# Mutating an antibody against a Sphingomonas DUF1905 protein

The target is a DUF1905 domain-containing protein from an unclassified Sphingomonas. Its site combines aromatic-rich strands with neighbouring loops and several positively charged side chains.

Target sequence: MTDSDDPTHEFETALWRWTPEPPAKGSWHFVTIDGEAADAIRALGFERRMLGGARGFGAVRLRASVNGVPFETSAFPQKESGGYLLPVKAAVRKAAGVGEGDLVTIGLWA

Starting antibody Fv: VH: EVQLVESGGGLVQPGGSLRLSCAASGFDILLASIHWVRQAPGKGLEWVASIRPFFGLTSYADSVKGRFTISADTSKNTAYLQMNSLRAEDTAVYYCARIVDSEDDDDETRIYWGQGTLVTVSS VL: DIQMTQSPSSLSASVGDRVTITCRASQSIGNGLAWYQQKPGKAPKLLIYSDSDQASGVPSRFSGSRSGTDFTLTISSLQPEDFATYYCQQTGHDLLTFGQGTKVEIK

Modelled complex:
Amino acid sequence: MTDSDDPTHEFETALWRWTPEPPAKGSWHFVTIDGEAADAIRALGFERRMLGGARGFGAVRLRASVNGVPFETSAFPQKESGGYLLPVKAAVRKAAGVGEGDLVTIGLWA
Amino acid sequence: EVQLVESGGGLVQPGGSLRLSCAASGFDILLASIHWVRQAPGKGLEWVASIRPFFGLTSYADSVKGRFTISADTSKNTAYLQMNSLRAEDTAVYYCARIVDSEDDDDETRIYWGQGTLVTVSS
Amino acid sequence: DIQMTQSPSSLSASVGDRVTITCRASQSIGNGLAWYQQKPGKAPKLLIYSDSDQASGVPSRFSGSRSGTDFTLTISSLQPEDFATYYCQQTGHDLLTFGQGTKVEIK
Repeated sequence: MTDSDDPTHEFETALWRWTPEPPAKGSWHFVTIDGEAADAIRALGFERRMLGGARGFGAVRLRASVNGVPFETSAFPQKESGGYLLPVKAAVRKAAGVGEGDLVTIGLWA
Repeated sequence: EVQLVESGGGLVQPGGSLRLSCAASGFDILLASIHWVRQAPGKGLEWVASIRPFFGLTSYADSVKGRFTISADTSKNTAYLQMNSLRAEDTAVYYCARIVDSEDDDDETRIYWGQGTLVTVSS
Repeated sequence: DIQMTQSPSSLSASVGDRVTITCRASQSIGNGLAWYQQKPGKAPKLLIYSDSDQASGVPSRFSGSRSGTDFTLTISSLQPEDFATYYCQQTGHDLLTFGQGTKVEIK
């Protein structure tokens, strides 16, 4: 069965890194999702809550791409802005050849 | 070395309250998701509640929603499960578990479990 | 809630046998499925995550696979230490539900 191979939303944004205050270790790499793309993610999350009874987190699992490199992940809500943060794990960054500060093309299937 | 140590279990009457603690070491709970999972005697595993401190997000199983509250004190690197209005069916070993969402490639372990703490709700 | 239907509830097998255990999700969870081994009196041990990725230190005889919403744990050659109860867990949605468990007994 053929699905659309094209993302439903595509946009360019900056990949950014968050690190905790020392002595904590680790980091996250995110892209911020706003506007119509965020609305689509929210609608997808609502649809799934209607079907599956999901409760609590508000995170939405979805198919995404970074510079054409596909992956699945969860988009996490930013309650104050109404937008989402999309983590981009190290394996995906390596495959896409991207890092902190780079402008990247994000595809979403929302 | 990643460790999770549960404490606070014990015997309590129906309608009573207990607070469980999950002390973490070897990682920062701010960047993790922490879960409480319980297992009644002779039964399977049941997810209870989760917290993602970085995002300020919590979630609960239907069976405990409104009675249990998960929280975290990142300064103590400890998660908590406040259990109120306890019922006999809440009797179980309670495990805390970490599911690692870390983006670091060198973290090959995804889920860590504590050894559990027994909660018995009996008249 | 997402239902995880695990089967069989128990099985008996001989050392060296190929054993399969299945879980079916009531709706799509993508690759968000983990498999655990639990021995009596012990906490569960992660075997497989993301439907097919082996956890560190897990013997190669353990493998996972997916067909749609059907997930399979395979033990290619059962060993005496594999006597345990096995659980699947969906990790693709907010509610982290478990299957009912499969007790594997050595003949």

All structures and binding effects here are predicted from computer models, not measured. H: and L: mark the antibody's heavy and light chains, each numbered sequentially; unprefixed residues are the target's. Each mutant is compared with the parent, the best design so far, and is dropped unless it becomes the new parent.

## H:Leu57→Arg + H:Ser102→Asp

How does predicted binding shift, if at all, with this pair?

Result: It shifts downward. In the parent, H:Leu57 in CDR-H2 rests against Phe57 and Pro77, while H:Ser102 in CDR-H3 grazes Lys89. The mutant has no reliable pose. Charge may suit that nonpolar patch poorly, but either mutation could be responsible.

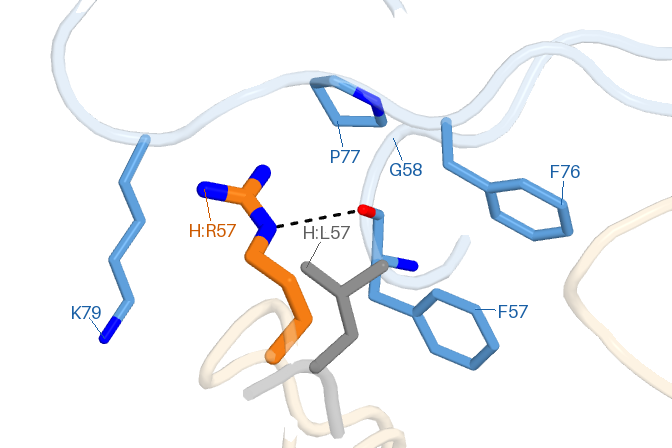
H:Leu57→Arg near Phe57, Phe76 and Pro77, with the old side chain gray, the new one orange and target residues blue. These views use one predicted model apiece and draw its polar contacts as dashes; only those that persist from model to model count as bonds in the text.

## H:Arg52→Tyr + L:Gly92→Leu

How would these mutations change the modelled interaction?

Result: They would strengthen it, giving a new parent. H:Tyr52 keeps arginine's contacts with Phe57 and Phe76, offering them a neutral ring. In CDR-L3, leucine lies against Arg61, which glycine hardly reaches. Either could supply the gain.

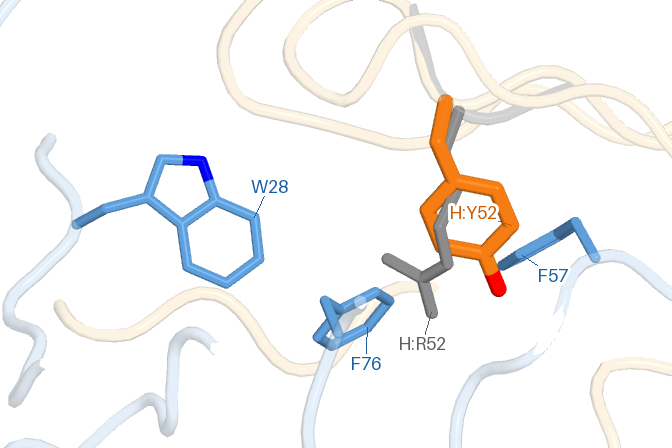
H:Arg52→Tyr with Trp28, Phe57 and Phe76.

## L:Leu92→Tyr

What happens to predicted affinity when L:Leu92→Tyr is introduced?

Result: It rises, and this mutant becomes the parent. Both side chains contact Arg61, but a ring may pair better with arginine's flat, charged end.

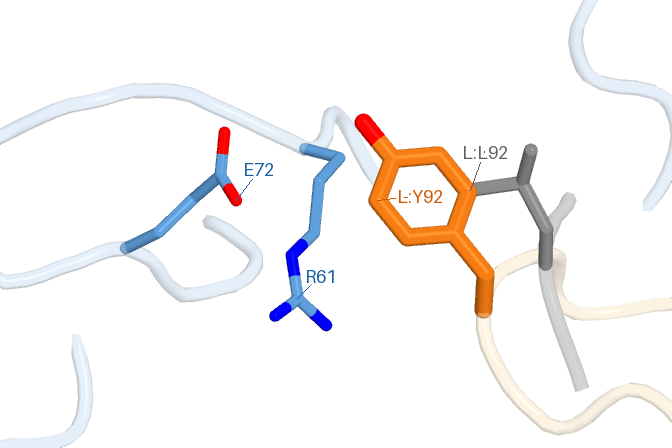
L:Leu92→Tyr with Arg61 and Glu72, the old binder overlaid on the new pose.

## H:Glu103→Tyr

Does H:Glu103→Tyr damage modelled binding?

Result: It does. This CDR-H3 glutamate contacts Trp28 and Lys89 and forms a salt bridge with Arg93. Tyrosine instead meets Phe76 and hydrogen-bonds to Ser74, while H:Leu30 loses its backbone hydrogen bond to Trp28. Negative charge probably suits these basic neighbours better.

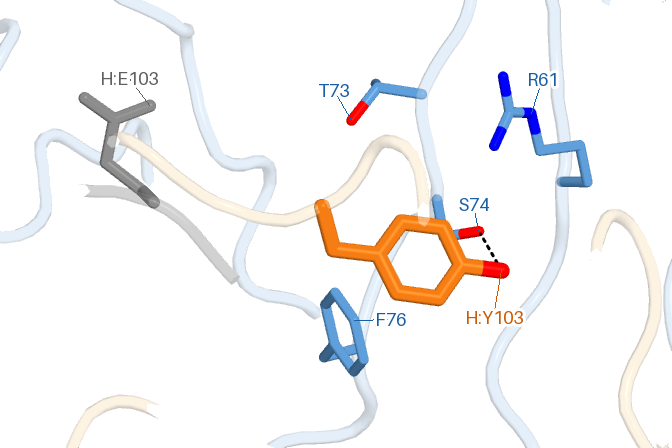
H:Glu103→Tyr with Arg61, Ser74 and Phe76, the old binder overlaid on the new pose.

## H:Phe55→Asn

True or false: H:Phe55→Asn is predicted to favor binding?

Result: False; it is strongly disfavored. The CDR-H2 phenylalanine nestles among Trp28, Phe30, Phe76 and Leu85. Asparagine yields no dependable pose, plausibly because a small polar group cannot fill this hydrophobic hollow.

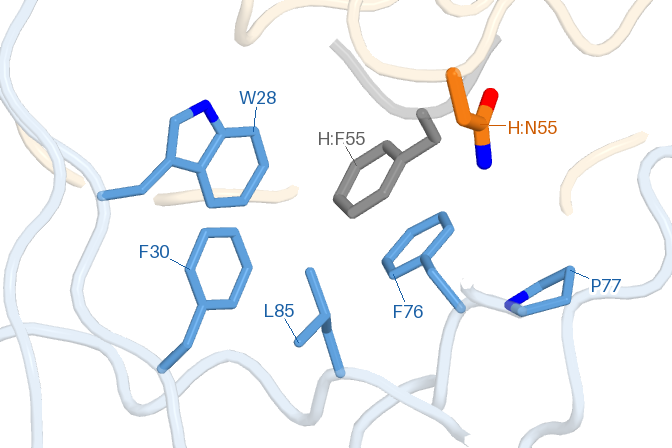
H:Phe55→Asn overlaid on the parent's pose, with Trp28, Phe30, Phe76 and Leu85.

## H:Phe55→Ile

Is H:Phe55→Ile bad news for computed binding?

Result: Yes, it suffers badly. The pose is again uncertain. Isoleucine is hydrophobic but shorter and branched, suggesting that shape matters here too.

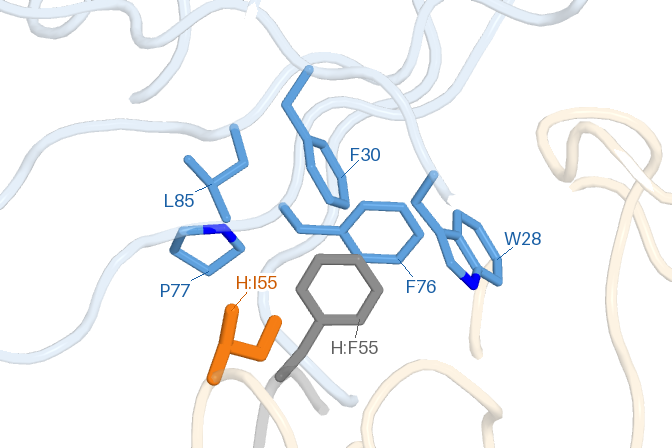
H:Phe55→Ile with Trp28, Phe30, Phe76 and Leu85.

## H:Ser50→Phe

Which way does predicted binding shift with H:Ser50→Phe?

Result: Sharply downward. The CDR-H2 serine sits against Phe57, whereas phenylalanine makes no lasting target contact. H:Tyr52 also loses Phe57, and CDR-H1 loses contacts with Ser27 and Trp28. There is probably no room for the ring.

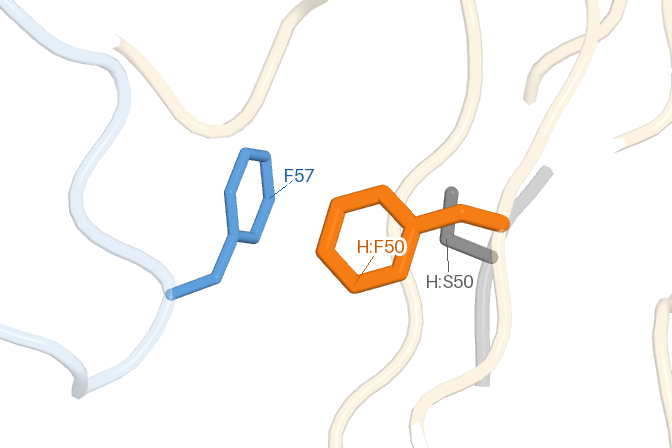
H:Ser50→Phe with the target's Phe57.

## H:Leu31→Tyr

How would H:Leu31→Tyr change the modelled interaction?

Result: It would weaken it. This CDR-H1 leucine touches Trp18, Pro20, Gly26, Ser27 and Trp28. Tyrosine gives up Gly26 and Ser27, and H:Leu30's backbone bond to Trp28 disappears. Despite gains elsewhere, the ring seems to fit this loop less well.

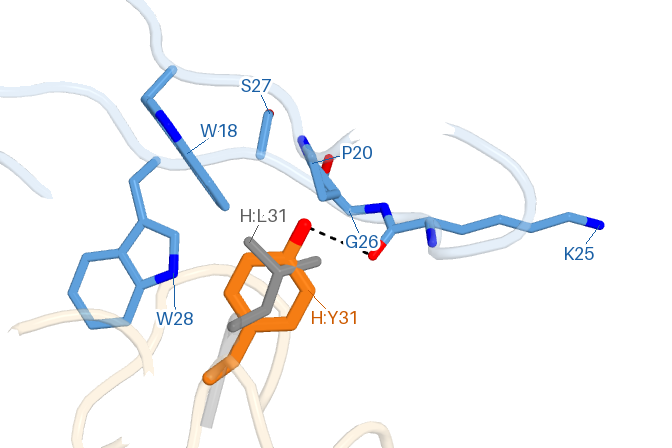
H:Leu31→Tyr with Trp18, Pro20, Gly26, Ser27 and Trp28.

## H:Leu31→Phe + H:Ser59→Tyr

What happens to predicted affinity with this pair?

Result: It falls steeply. H:Phe31 loses Pro20, and H:Tyr59 in CDR-H2 trades serine's contacts with Gly56 and Phe57 for a hydrogen bond to Ala59's backbone. H:Ser50 and H:Tyr52 lose Phe57 too, and the backbone bond to Trp28 goes. New polar contacts from H:Asp104 apparently cannot compensate; neither mutation alone can be blamed.

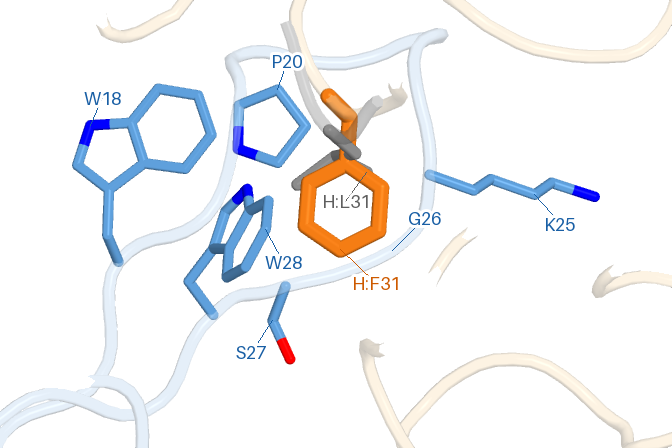
H:Leu31→Phe with Trp18, Pro20, Gly26, Ser27 and Trp28.

## H:Phe54→Tyr

Does H:Phe54→Tyr damage modelled binding?

Result: It does, severely. This CDR-H2 phenylalanine lies against Trp18 and Phe30, and tyrosine leaves no trustworthy pose. The added hydroxyl may lack room or a hydrogen-bonding partner.

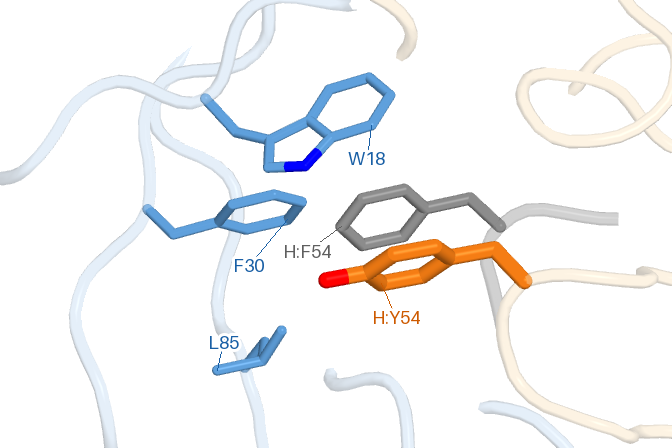
H:Phe54→Tyr with Trp18, Phe30 and Leu85.

## H:Phe55→Trp

True or false: H:Phe55→Trp is predicted to favor binding?

Result: False; it is heavily disfavored, with no reliable pose. Since smaller, polar and larger replacements all fare poorly, the hollow appears closely matched to phenylalanine.

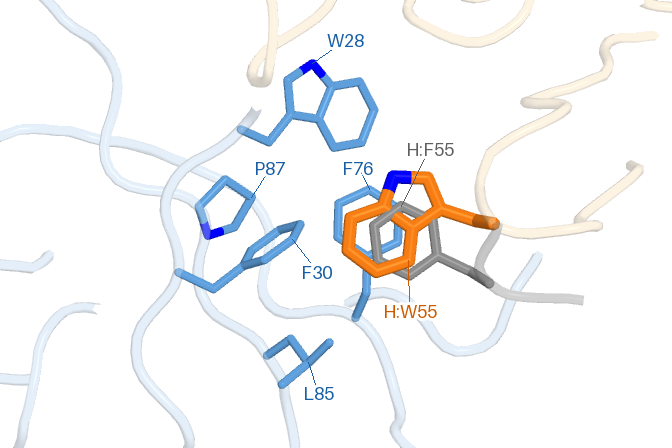
H:Phe55→Trp with Trp28, Phe30, Phe76 and Leu85.

## H:Leu30→Ile

Is H:Leu30→Ile bad news for computed binding?

Result: No, it rises greatly, making this the parent. In CDR-H1, isoleucine keeps the Trp18 contact and the backbone bond to Trp28, and adds Pro20. H:Ser102 gains a hydrogen bond to Ser27's backbone, though H:Asp28 and H:Glu103 lose contacts. Branching nearer the backbone may fit better, but these modest changes only partly explain so large a gain.

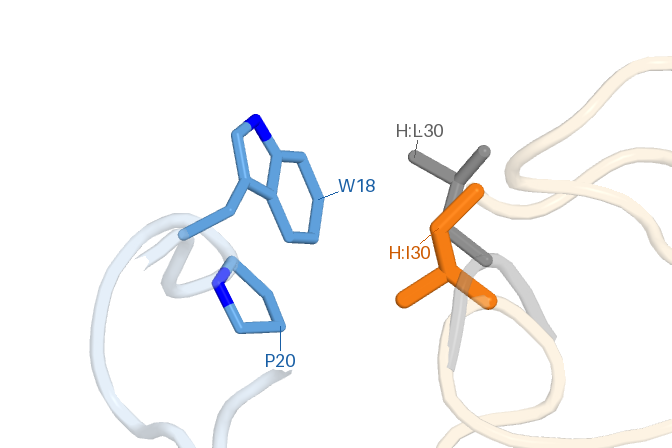
H:Leu30→Ile with Trp18 and Pro20.

## H:Tyr52→Leu

How does predicted binding shift with H:Tyr52→Leu?

Result: It shifts downward. Leucine retains Phe57 and Phe76 and adds Trp28, but H:Asp101 loses a backbone hydrogen bond to Lys89. The two phenylalanines may prefer an aromatic partner.

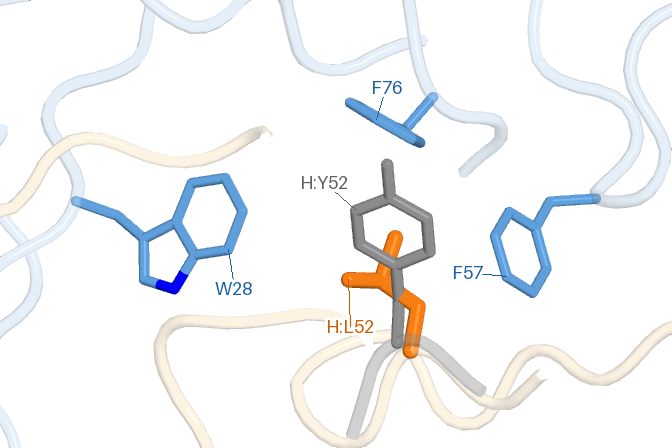
H:Tyr52→Leu with Trp28, Phe57 and Phe76.

## H:Phe54→Met + L:Tyr92→Glu

How would these mutations change the modelled interaction?

Result: They would weaken it greatly. Methionine keeps Trp18, Trp28 and Phe30, and glutamate adds a salt bridge to Arg61, while H:Leu31 loses Trp28 and H:Ser59 loses Gly56. The contacts hardly explain the drop; removing either ring could matter.

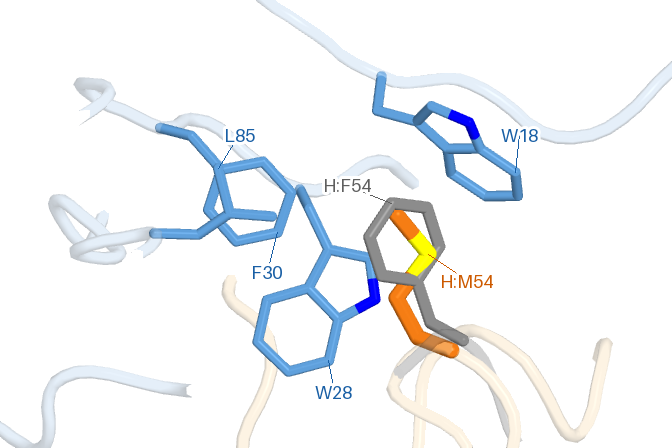
H:Phe54→Met with Trp18, Trp28, Phe30 and Leu85.

## H:Ile51→Thr + H:Tyr52→Met

What happens to predicted affinity with this pair?

Result: It falls. H:Thr51 brushes Phe57, where isoleucine has no stable target contact. Methionine, like leucine, touches Trp28, Phe57 and Phe76. H:Ile30 loses Pro20 and its bond to Trp28, and H:Asp101 its bond to Lys89. This fits a preference for tyrosine, although threonine may contribute.

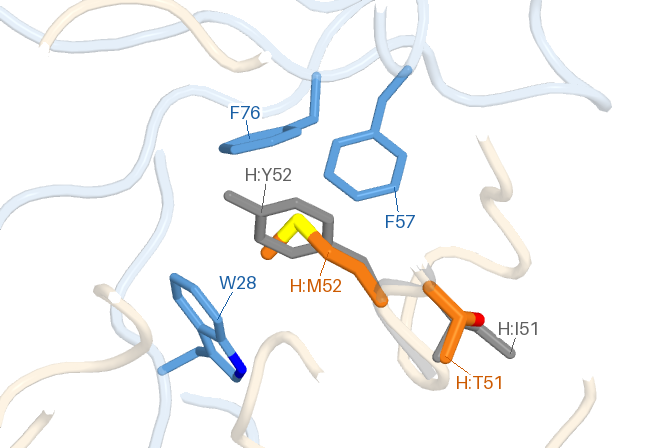
H:Ile51→Thr + H:Tyr52→Met with Trp28, Phe57 and Phe76.

## H:Leu31→Ala

Does H:Leu31→Ala damage modelled binding?

Result: It does, badly. Alanine no longer reaches Ser27 or Trp28, and H:Ile30 loses Pro20 and its backbone bond. With rings also faring poorly, leucine's intermediate size seems to suit this spot.

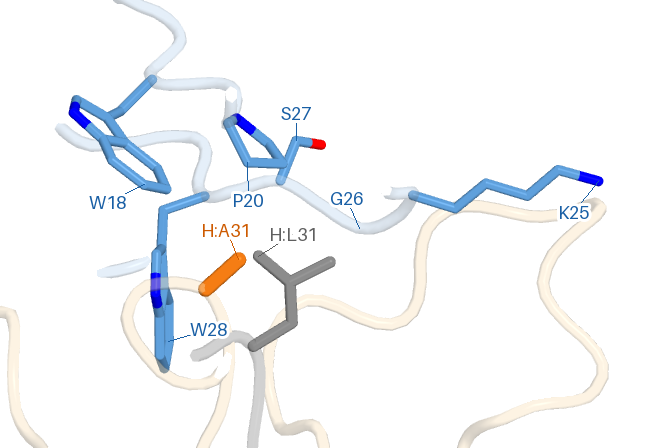
H:Leu31→Ala with Trp18, Pro20, Gly26, Ser27 and Trp28.

## H:Asp104→Ser + L:Tyr92→Trp

True or false: this pair is predicted to favor binding?

Result: True, and it becomes the parent. In CDR-H3, aspartate only skims Lys89, whereas serine rests on Trp28. Tryptophan's broader ring spans Arg61 and Glu72. Salt bridges form from H:Asp101 to Lys89 and from H:Glu103 to Arg61, although two backbone hydrogen bonds and H:Leu31's Trp18 contact go. The credit cannot be divided between the mutations.

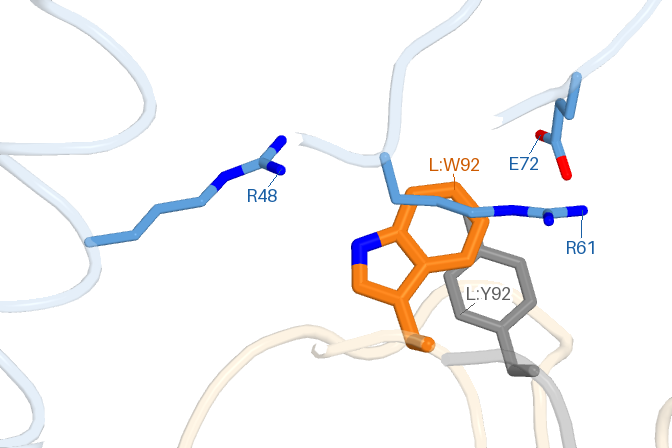
L:Tyr92→Trp with Arg48, Arg61 and Glu72.

## H:Leu57→Pro + H:Asp105→Arg

Is this pair bad news for computed binding?

Result: Yes, it suffers greatly. Proline gives up Phe57 and Pro77 and only grazes Phe76. H:Asp105 in CDR-H3 hydrogen-bonds to Ser27, His29 and Ala90's backbone and pairs with Arg93; arginine holds none of these. The pose shifts, and H:Asp101 loses its salt bridge. Charge reversal, a proline-distorted loop or both could be responsible.

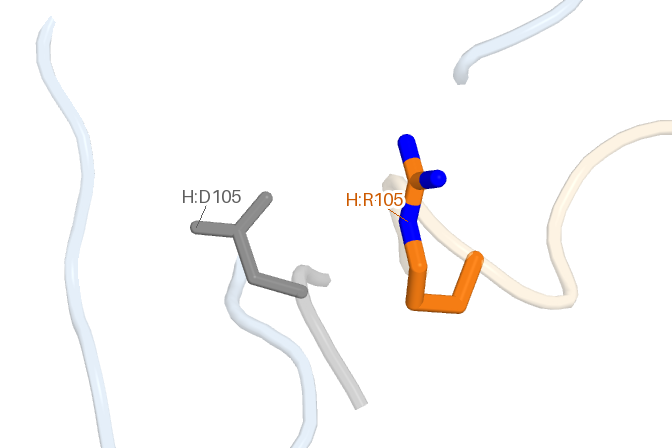
H:Asp105→Arg, the old binder overlaid on the new pose, with no target residue close enough to draw.

## What the target wants

The best design carries H:Leu30→Ile + H:Arg52→Tyr + H:Asp104→Ser + L:Gly92→Trp. It is predicted to bind far better than the start, with a confidently modelled interface.

Final sequence: VH: EVQLVESGGGLVQPGGSLRLSCAASGFDIILASIHWVRQAPGKGLEWVASIYPFFGLTSYADSVKGRFTISADTSKNTAYLQMNSLRAEDTAVYYCARIVDSESDDDETRIYWGQGTLVTVSS VL: DIQMTQSPSSLSASVGDRVTITCRASQSIGNGLAWYQQKPGKAPKLLIYSDSDQASGVPSRFSGSRSGTDFTLTISSLQPEDFATYYCQQTWHDLLTFGQGTKVEIK

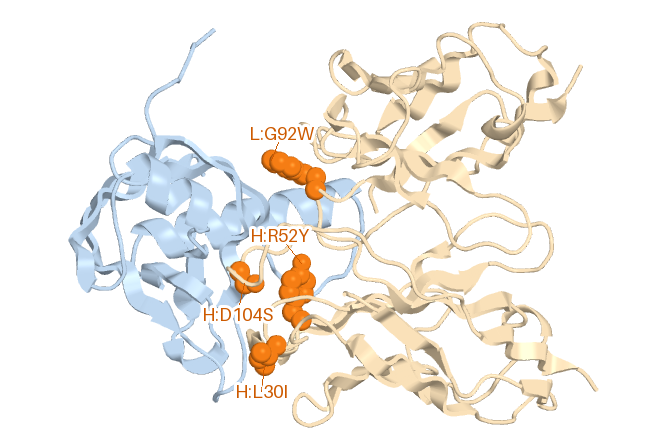
The final complex, target pale blue and binder pale orange, with side chains that differ from the start as orange spheres.

The predictions favor a closely fitted hydrophobic centre: H:Phe54 and H:Phe55 against Trp28 and Phe30, with H:Tyr52 and H:Leu57 against Phe57. Beside it, they favor the branched aliphatic H:Ile30 and H:Leu31 at Pro20, preserving the backbone bond to Trp28.

At the edges, the favored design offers Arg61 an aromatic ring at L:92 and pairs the acidic H:Asp101, H:Glu103 and H:Asp105 with Lys89, Arg61 and Arg93. L:Asp94 and L:Leu95 hold the loop around Phe57, though neither is varied here.

The models argue against bulk at H:50, rings or alanine at H:31, losing the ring at H:52 or the charge at H:103, and even close substitutes for phenylalanine at H:54 and H:55. Changes at H:57, H:59 and H:105 also look risky, though that evidence comes only from paired mutations.